# A nanobody interface with a PKD domain containing protein

The target is a PKD domain containing protein from Pseudomonadota.

Target sequence: MFRALGGGLIVNQGRKNVQSKIRRGIYRHYKGKRYEVLDVARHSESEEWLVVYRALYGDYGLWVRPVTLFLEPVATPEGEVPRFALEKAF

Starting nanobody, numbered sequentially along its chain: EVQLVESGGGLVQTGDSLRLSCAASGSDVSFAVMAWFRQAPGKQRELVARVSYNGRANYADFAKVRFTISRDTAKQTVYLQMSSLRPEDTAVYYCAVFDINGAYWGQGTQVTVSS

Here is the predicted structure of the unmutated complex.
Amino acid sequence: MFRALGGGLIVNQGRKNVQSKIRRGIYRHYKGKRYEVLDVARHSESEEWLVVYRALYGDYGLWVRPVTLFLEPVATPEGEVPRFALEKAF
Amino acid sequence: EVQLVESGGGLVQTGDSLRLSCAASGSDVSFAVMAWFRQAPGKQRELVARVSYNGRANYADFAKVRFTISRDTAKQTVYLQMSSLRPEDTAVYYCAVFDINGAYWGQGTQVTVSS
């Protein structure tokens, strides 16, 4: 892990790297519904990275999913796609 | 855009081992899911194995014991080590990358296992 700063604040290269690859924005789930990715977070016990996202339909519920599963391949009639794909970055 | 080049396929005998490699270029794939799929003649393409950014791997049932997926993030490369090969493993093996922009595919490498 890499740390650099003044005043005790450390820039977390792990967090910045994940944020740069799981960008905030509007994503399309493979079934067609849209979600907004708000941020990434670390699970306090497992320490794995989670995507924090909100449904843009229904009750606009807030969800989390491990990064390891957020982009997993899913079979569709049109071929294999990631479970979520970026539609518009913020 | 991600470009993928597979290598390591070929003709081998039942019981042999073979290592497939796939190099990614054009974009940083360090947080993407990298995967191997295969398609036998007359069959639908099927997942063999996938590996996440942190090295966590998942396998199809037929591959769990005999195949190992791994990645070298610095080289942007994913590998498939295949052991105890059988004629039913005969297929075109495809490298794939899944990132926030979509799915990217190599052209495939033929693996043929003779009895």

Nothing here was measured: all structures and effects on binding are computed predictions.

## CDR2 and its neighboring loops

The first design pairs Ser52Gln in CDR2 with Ile100Val in CDR3 and is less likely to bind, by the model, than the starting nanobody, which remains the baseline. Ser52 touches the target's Thr68 and hydrogen-bonds to its backbone. Ile100 lies against target Lys21, Ile22, Tyr27, Leu71 and Leu86, with a backbone hydrogen bond to Leu86. The model cannot place the variant reliably, so either the longer glutamine or the shorter valine could be responsible.

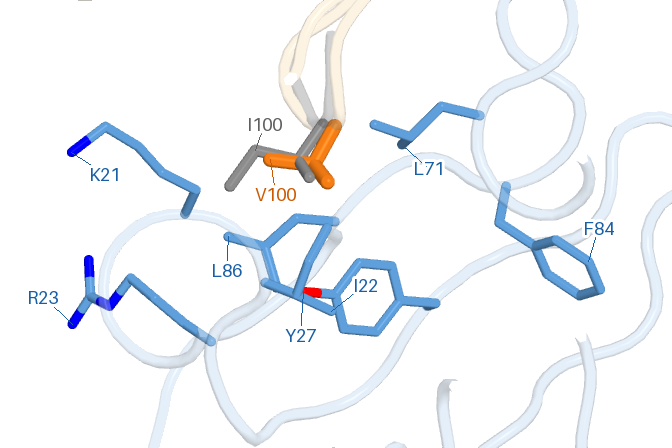
Ile100Val near target Tyr27, Leu71 and Leu86, with the old side chain gray, the new one orange and the target blue. The close-ups each come from a single predicted structure, whose polar contacts are dashed; the description keeps to bonds found in a majority of the models.

Combining Ser30Asn with Tyr53Arg is predicted to be very harmful. Ser30, in CDR1, only grazes target Lys21, whereas Tyr53 rests against target Trp49, Val67 and Thr68. No dependable complex emerges. Putting a flexible, charged chain on this largely nonpolar patch is the likelier cause, although the pair cannot establish that.

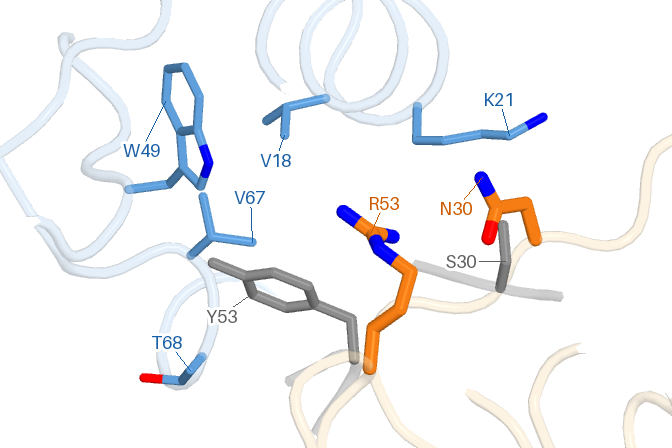
Tyr53Arg and Ser30Asn overlaid on the baseline pose, with target Lys21, Trp49, Val67 and Thr68.

With Asp28Leu and Arg56Gly, the nanobody is far less likely to bind, by the model. Asp28 forms a salt bridge with target Lys21, and Arg56 forms one with target Glu48. Neither replacement carries a charge, which plausibly explains the uncertain placement, but the cost cannot be divided between them.

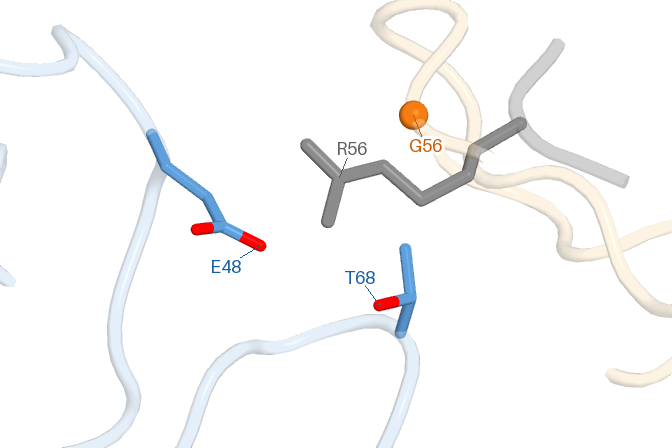
Arg56Gly with target Glu48 and Thr68.

Ser52Thr together with Ile100Pro is predicted to be very harmful, and the binding geometry is left unresolved. Threonine keeps a hydroxyl but adds a methyl beside target Thr68. Proline restricts the backbone and has no amide hydrogen, so it may disrupt the backbone pairing with target Leu86.

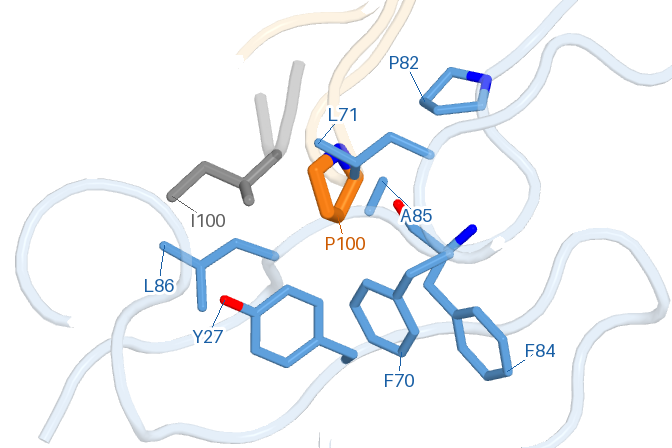
Ile100Pro overlaid on the baseline pose, with target Tyr27, Leu71 and Leu86.

## Position 31 and the CDR2 turn

The design carrying Phe31Tyr and Arg56Lys is less likely to bind, by the model. In CDR1, Phe31 leans on the target's helical Asn17, Val18 and Lys21. Tyrosine adds a polar hydroxyl there, while lysine keeps the charge facing target Glu48 but has less reach than arginine. Both mutations are conservative, and without a trustworthy structure neither can be singled out.

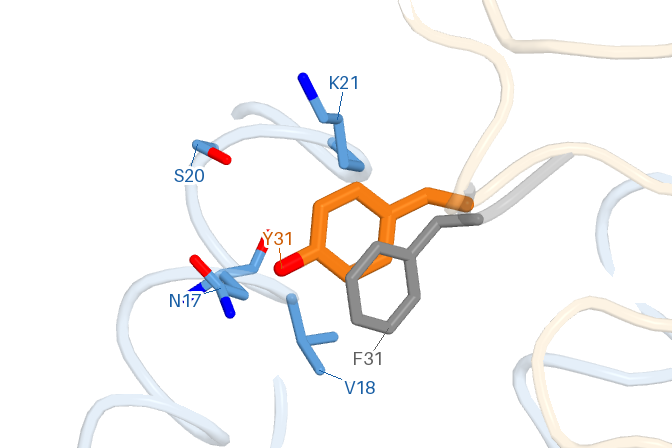
Phe31Tyr overlaid on the baseline pose, with target Asn17, Val18 and Lys21.

For Phe31His with Asn101Leu, the predicted effect is very harmful. Asn101, in CDR3, makes only slight contact with target Leu86. Histidine offers a more polar ring to target Val18 and the carbon chain of Lys21, which may suit them poorly, though the model finds no settled arrangement to confirm it.

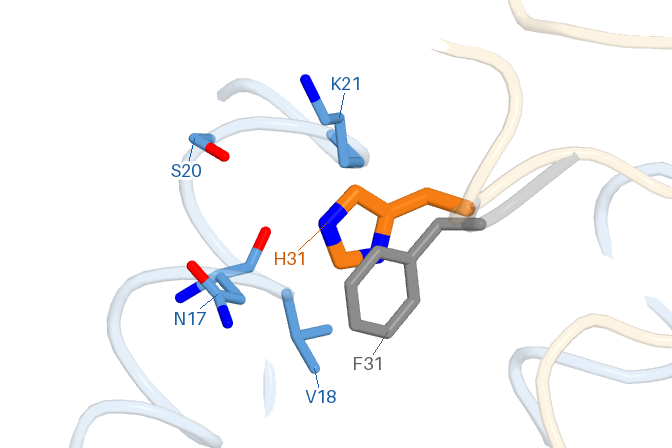
Phe31His overlaid on the baseline pose, with target Asn17, Val18 and Lys21.

Tyr53His and Asn54Thr leave the nanobody far less likely to bind, by the model, with its position in doubt. Asn54 merely brushes target Thr68, so suspicion falls on the smaller ring at position 53, which may cover target Trp49 and Val67 less well. Threonine could also strain the loop.

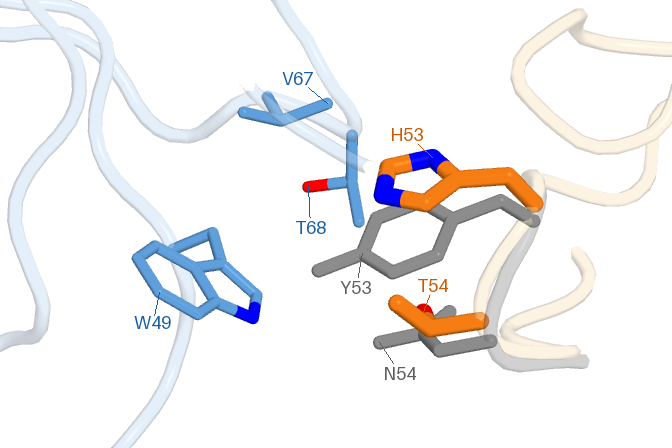
Tyr53His and Asn54Thr overlaid on the baseline pose, with target Trp49, Val67 and Thr68.

Tyr53Ser alone is predicted to be very harmful, and it yields no reliable complex. Serine retains a hydroxyl but lacks the ring that spans target Trp49, Val67 and Thr68. Because nothing else changes, the loss belongs to this position, where a hydroxyl on a short side chain is apparently insufficient.

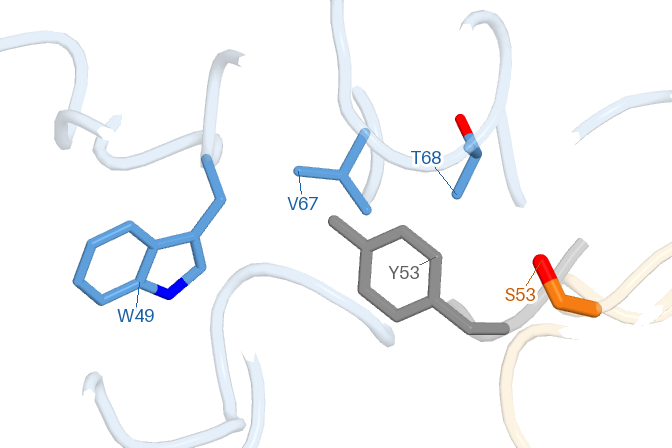
Tyr53Ser with target Trp49, Val67 and Thr68.

A design with Phe31Thr and Ser52Phe is far less likely to bind, by the model. Threonine offers less nonpolar surface to target Val18 and Lys21, while phenylalanine brings a bulky ring to where serine sits close to target Thr68. A gap, a clash or both could explain why the model cannot seat it.

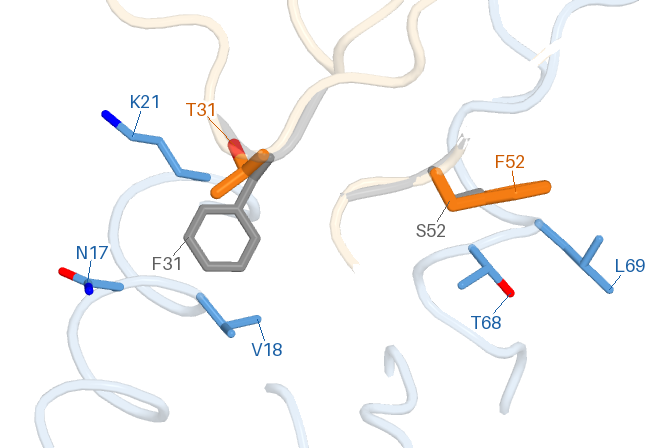
Phe31Thr and Ser52Phe overlaid on the baseline pose, with target Val18, Lys21 and Thr68.

## CDR3 and the contacts across CDR2

Pairing Asn54Lys with Phe98Leu is predicted to be very harmful. Phe98, in CDR3, nestles against target Pro73, Glu80, Val81 and Pro82, and prolines make good partners for a flat aromatic ring. Leucine lacks that face, but with no credible structure the added charge near target Thr68 cannot be excluded as a cause.

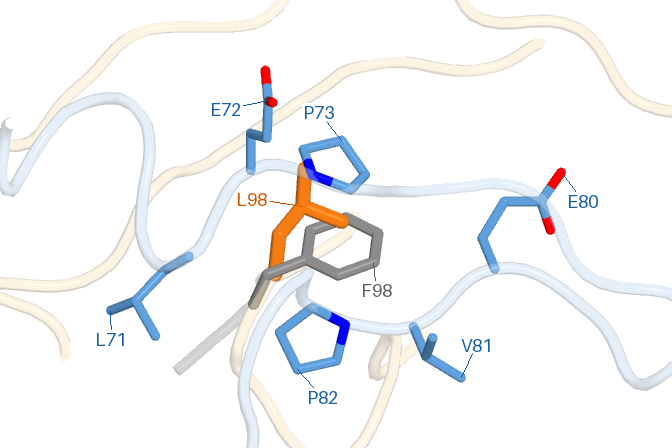
Phe98Leu overlaid on the baseline pose, with target Pro73, Glu80, Val81 and Pro82.

Arg56Leu with Gly102Asn makes binding far less likely, by the model, and leaves the orientation uncertain. Leucine cannot form the salt bridge with target Glu48. Gly102 only skims target Pro82, but replacing a glycine can restrict a loop, so either mutation may matter.

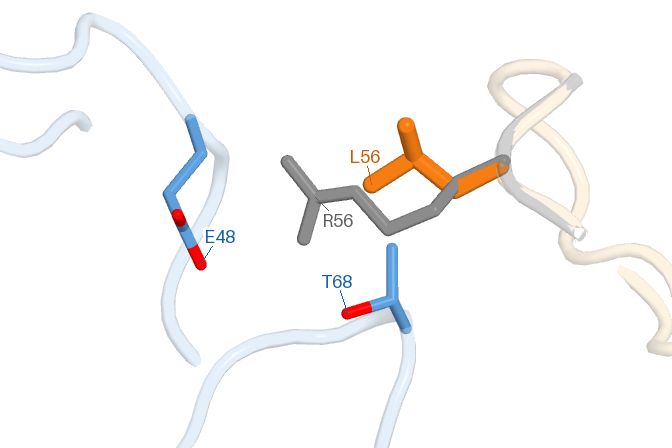
Arg56Leu overlaid on the baseline pose, with target Glu48 and Thr68.

Phe31Tyr, this time with Asp99Trp, is predicted to be harmful. Asp99 lies at the fringe of target Leu71, Pro82 and Phe84, and no well-defined complex shows tryptophan engaging that nonpolar surface. Both designs containing Tyr31 fall below the baseline, which casts suspicion on the hydroxyl without isolating it.

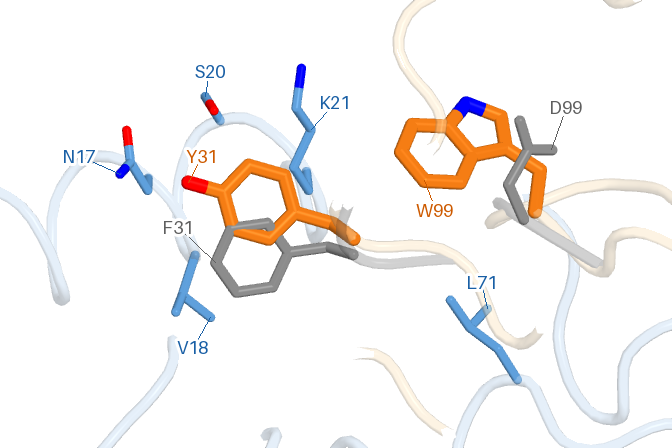
Phe31Tyr and Asp99Trp overlaid on the baseline pose, with target Val18, Lys21 and Leu71.

Ser52Ala with Ile100Val is predicted to be helpful, and this design becomes the baseline. Ala52 still touches target Thr68 but gives up the hydrogen bond. Val100 keeps target Tyr27 and Leu86, including the backbone hydrogen bond, while losing Lys21, Ile22 and Leu71. These reduced contacts do not explain the gain. The first design, however, differs only in having glutamine at position 52, so alanine is the favored choice there, probably because space is tight.

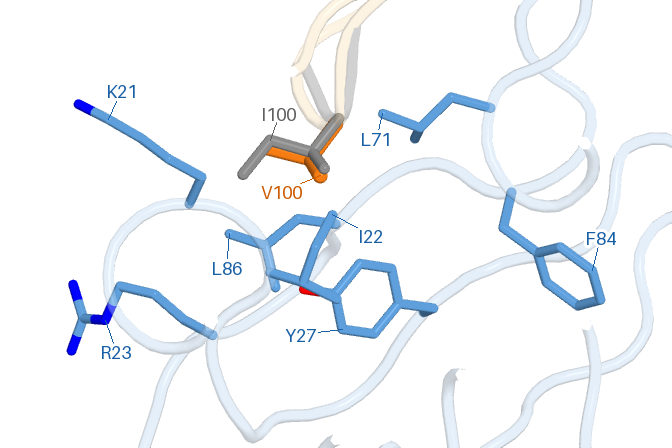
Ile100Val with target Lys21, Ile22, Tyr27, Leu71 and Leu86.

Adding Arg50Lys and Asn101His makes the nanobody more likely to bind, by the model, and both are carried forward. Lys50, in CDR2, preserves arginine's salt bridge with target Glu72 and its contact with Pro73. His101, like asparagine, hardly meets target Leu86. The binder's Val100 regains target Leu71, suggesting a closer fit that cannot be credited to either mutation alone.

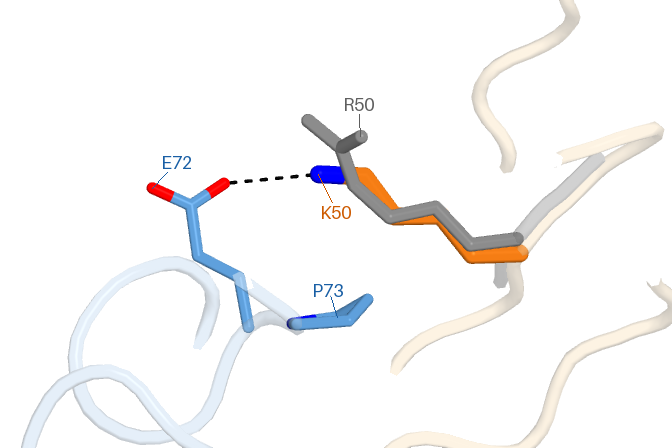
Arg50Lys with target Glu72 and Pro73.

## The aromatic contacts

On this baseline, Tyr53Phe is predicted to be very harmful. The ring still meets target Val67 and Thr68 but loses Trp49, and a new contact between the binder's Asn54 and target Thr68 does not compensate. Only a hydroxyl has been removed. Taken with the serine result, this suggests that the site needs both the ring and its polar tip.

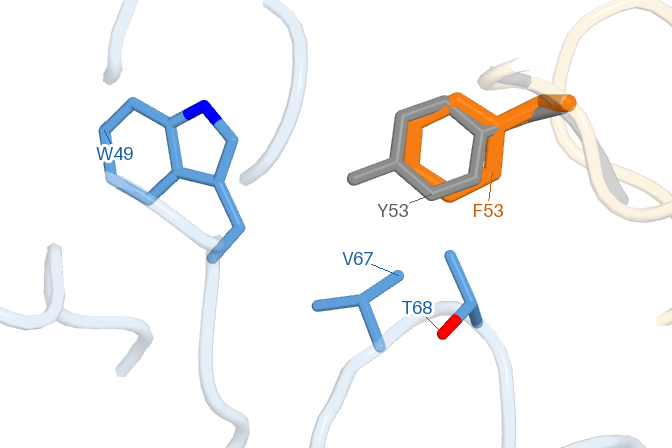
Tyr53Phe with target Trp49, Val67 and Thr68.

With Val33Leu and Phe98Trp, the design is far less likely to bind, by the model. Val33, in CDR1, contacts target Leu71, close to where Phe98 meets target Pro73 and Pro82. Enlarging both side chains may overfill this region, although the complex is too uncertain to show a clash.

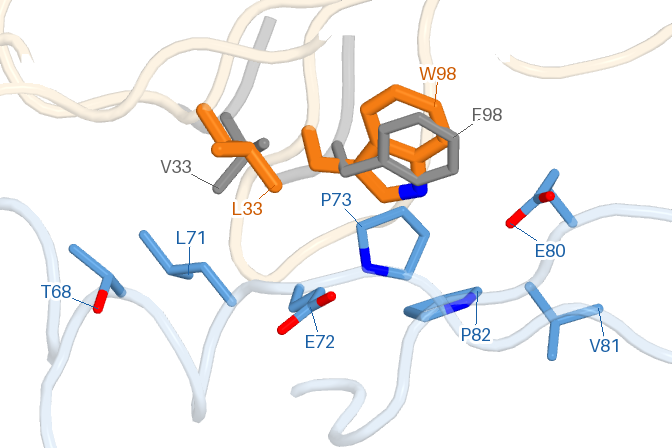
Phe98Trp and Val33Leu with target Leu71, Pro73, Glu80 and Pro82.

Phe98Ile on its own is predicted to be very harmful. Isoleucine keeps target Pro73, Glu80 and Pro82 but loses Val81, and the nanobody shifts. Its Phe31 picks up target Gln13 and Leu71, and its Val33 trades target Leu71 for Pro73. In the framework, Phe37 leaves target Pro73 and Arg45 loses its salt bridge with target Glu80. The ring at position 98 thus appears to help set the whole orientation.

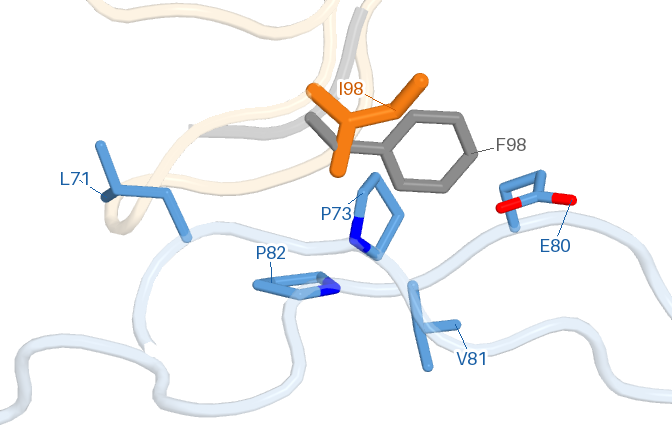
Phe98Ile with target Pro73, Glu80, Val81 and Pro82.

Phe31Leu gives a design that is more likely to bind, by the model, and it becomes the baseline. In the preceding baseline, Phe31 touches target Val18 and Lys21. Leucine keeps both and adds Gln13. A branched nonpolar chain may fit this surface better than a flat ring, while avoiding the polar groups of tyrosine, histidine and threonine.

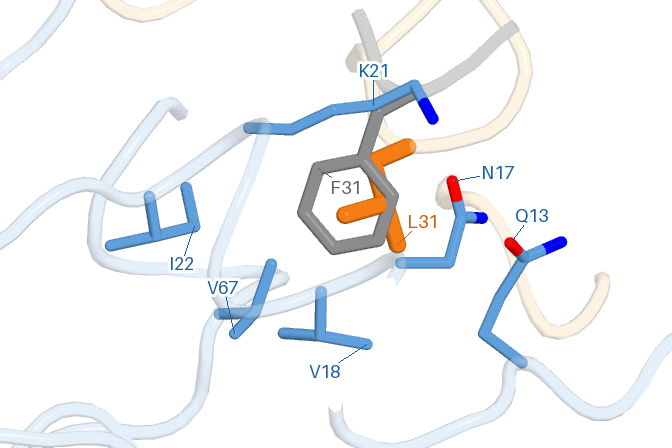
Phe31Leu with target Gln13, Val18 and Lys21.

Phe98Leu, now by itself, is predicted to be very harmful, and the model cannot position the nanobody with confidence. The exchange that helps at position 31 here removes the ring from target Pro73, Glu80, Val81 and Pro82. As with isoleucine, hydrophobicity seems insufficient without the right shape.

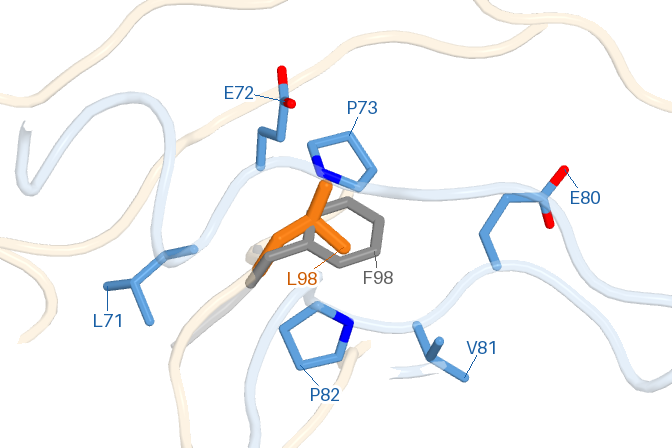
Phe98Leu overlaid on the baseline pose, with target Pro73, Glu80, Val81 and Pro82.

## What the target wants

The best design carries Phe31Leu, Arg50Lys, Ser52Ala, Ile100Val and Asn101His. It is far more likely to bind, by the model, than the starting nanobody, and its interface is predicted with confidence.

Final sequence: EVQLVESGGGLVQTGDSLRLSCAASGSDVSLAVMAWFRQAPGKQRELVAKVAYNGRANYADFAKVRFTISRDTAKQTVYLQMSSLRPEDTAVYYCAVFDVHGAYWGQGTQVTVSS

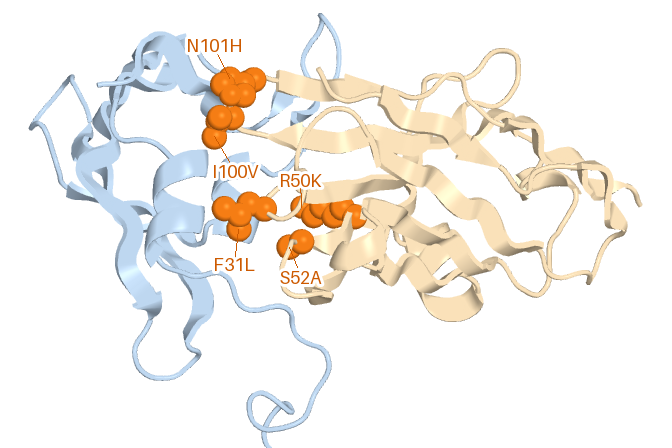
The final complex, with the target pale blue, the binder pale orange and the mutated side chains as orange spheres.

The predictions most clearly favor keeping two of the binder's aromatic residues. Phe98 fits the target's Pro73 and Glu80 to Pro82, where leucine and isoleucine are poor substitutes. Tyr53 covers target Trp49, Val67 and Thr68, and in the final complex it hydrogen-bonds to the Trp49 backbone, which may explain why phenylalanine cannot replace it.

Elsewhere, the predictions favor modest nonpolar side chains: Leu31 against target Gln13, Val18 and Lys21, Ala52 beside target Thr68, Val33 on target Leu71 and Pro73, and Val100 among target Tyr27, Leu71 and Leu86, with its backbone hydrogen bond intact. The favored design also matches charges, pairing binder Asp28 with target Lys21, binder Arg45 with target Glu80, binder Lys50 with target Glu72 and binder Arg56 with target Glu48, although no bridge is tested alone.

On the weaker evidence of paired mutations, the predictions argue against polar side chains at binder position 31, extra bulk at 33, 52 or 98, proline at 100, and removing the charges at 28 and 56.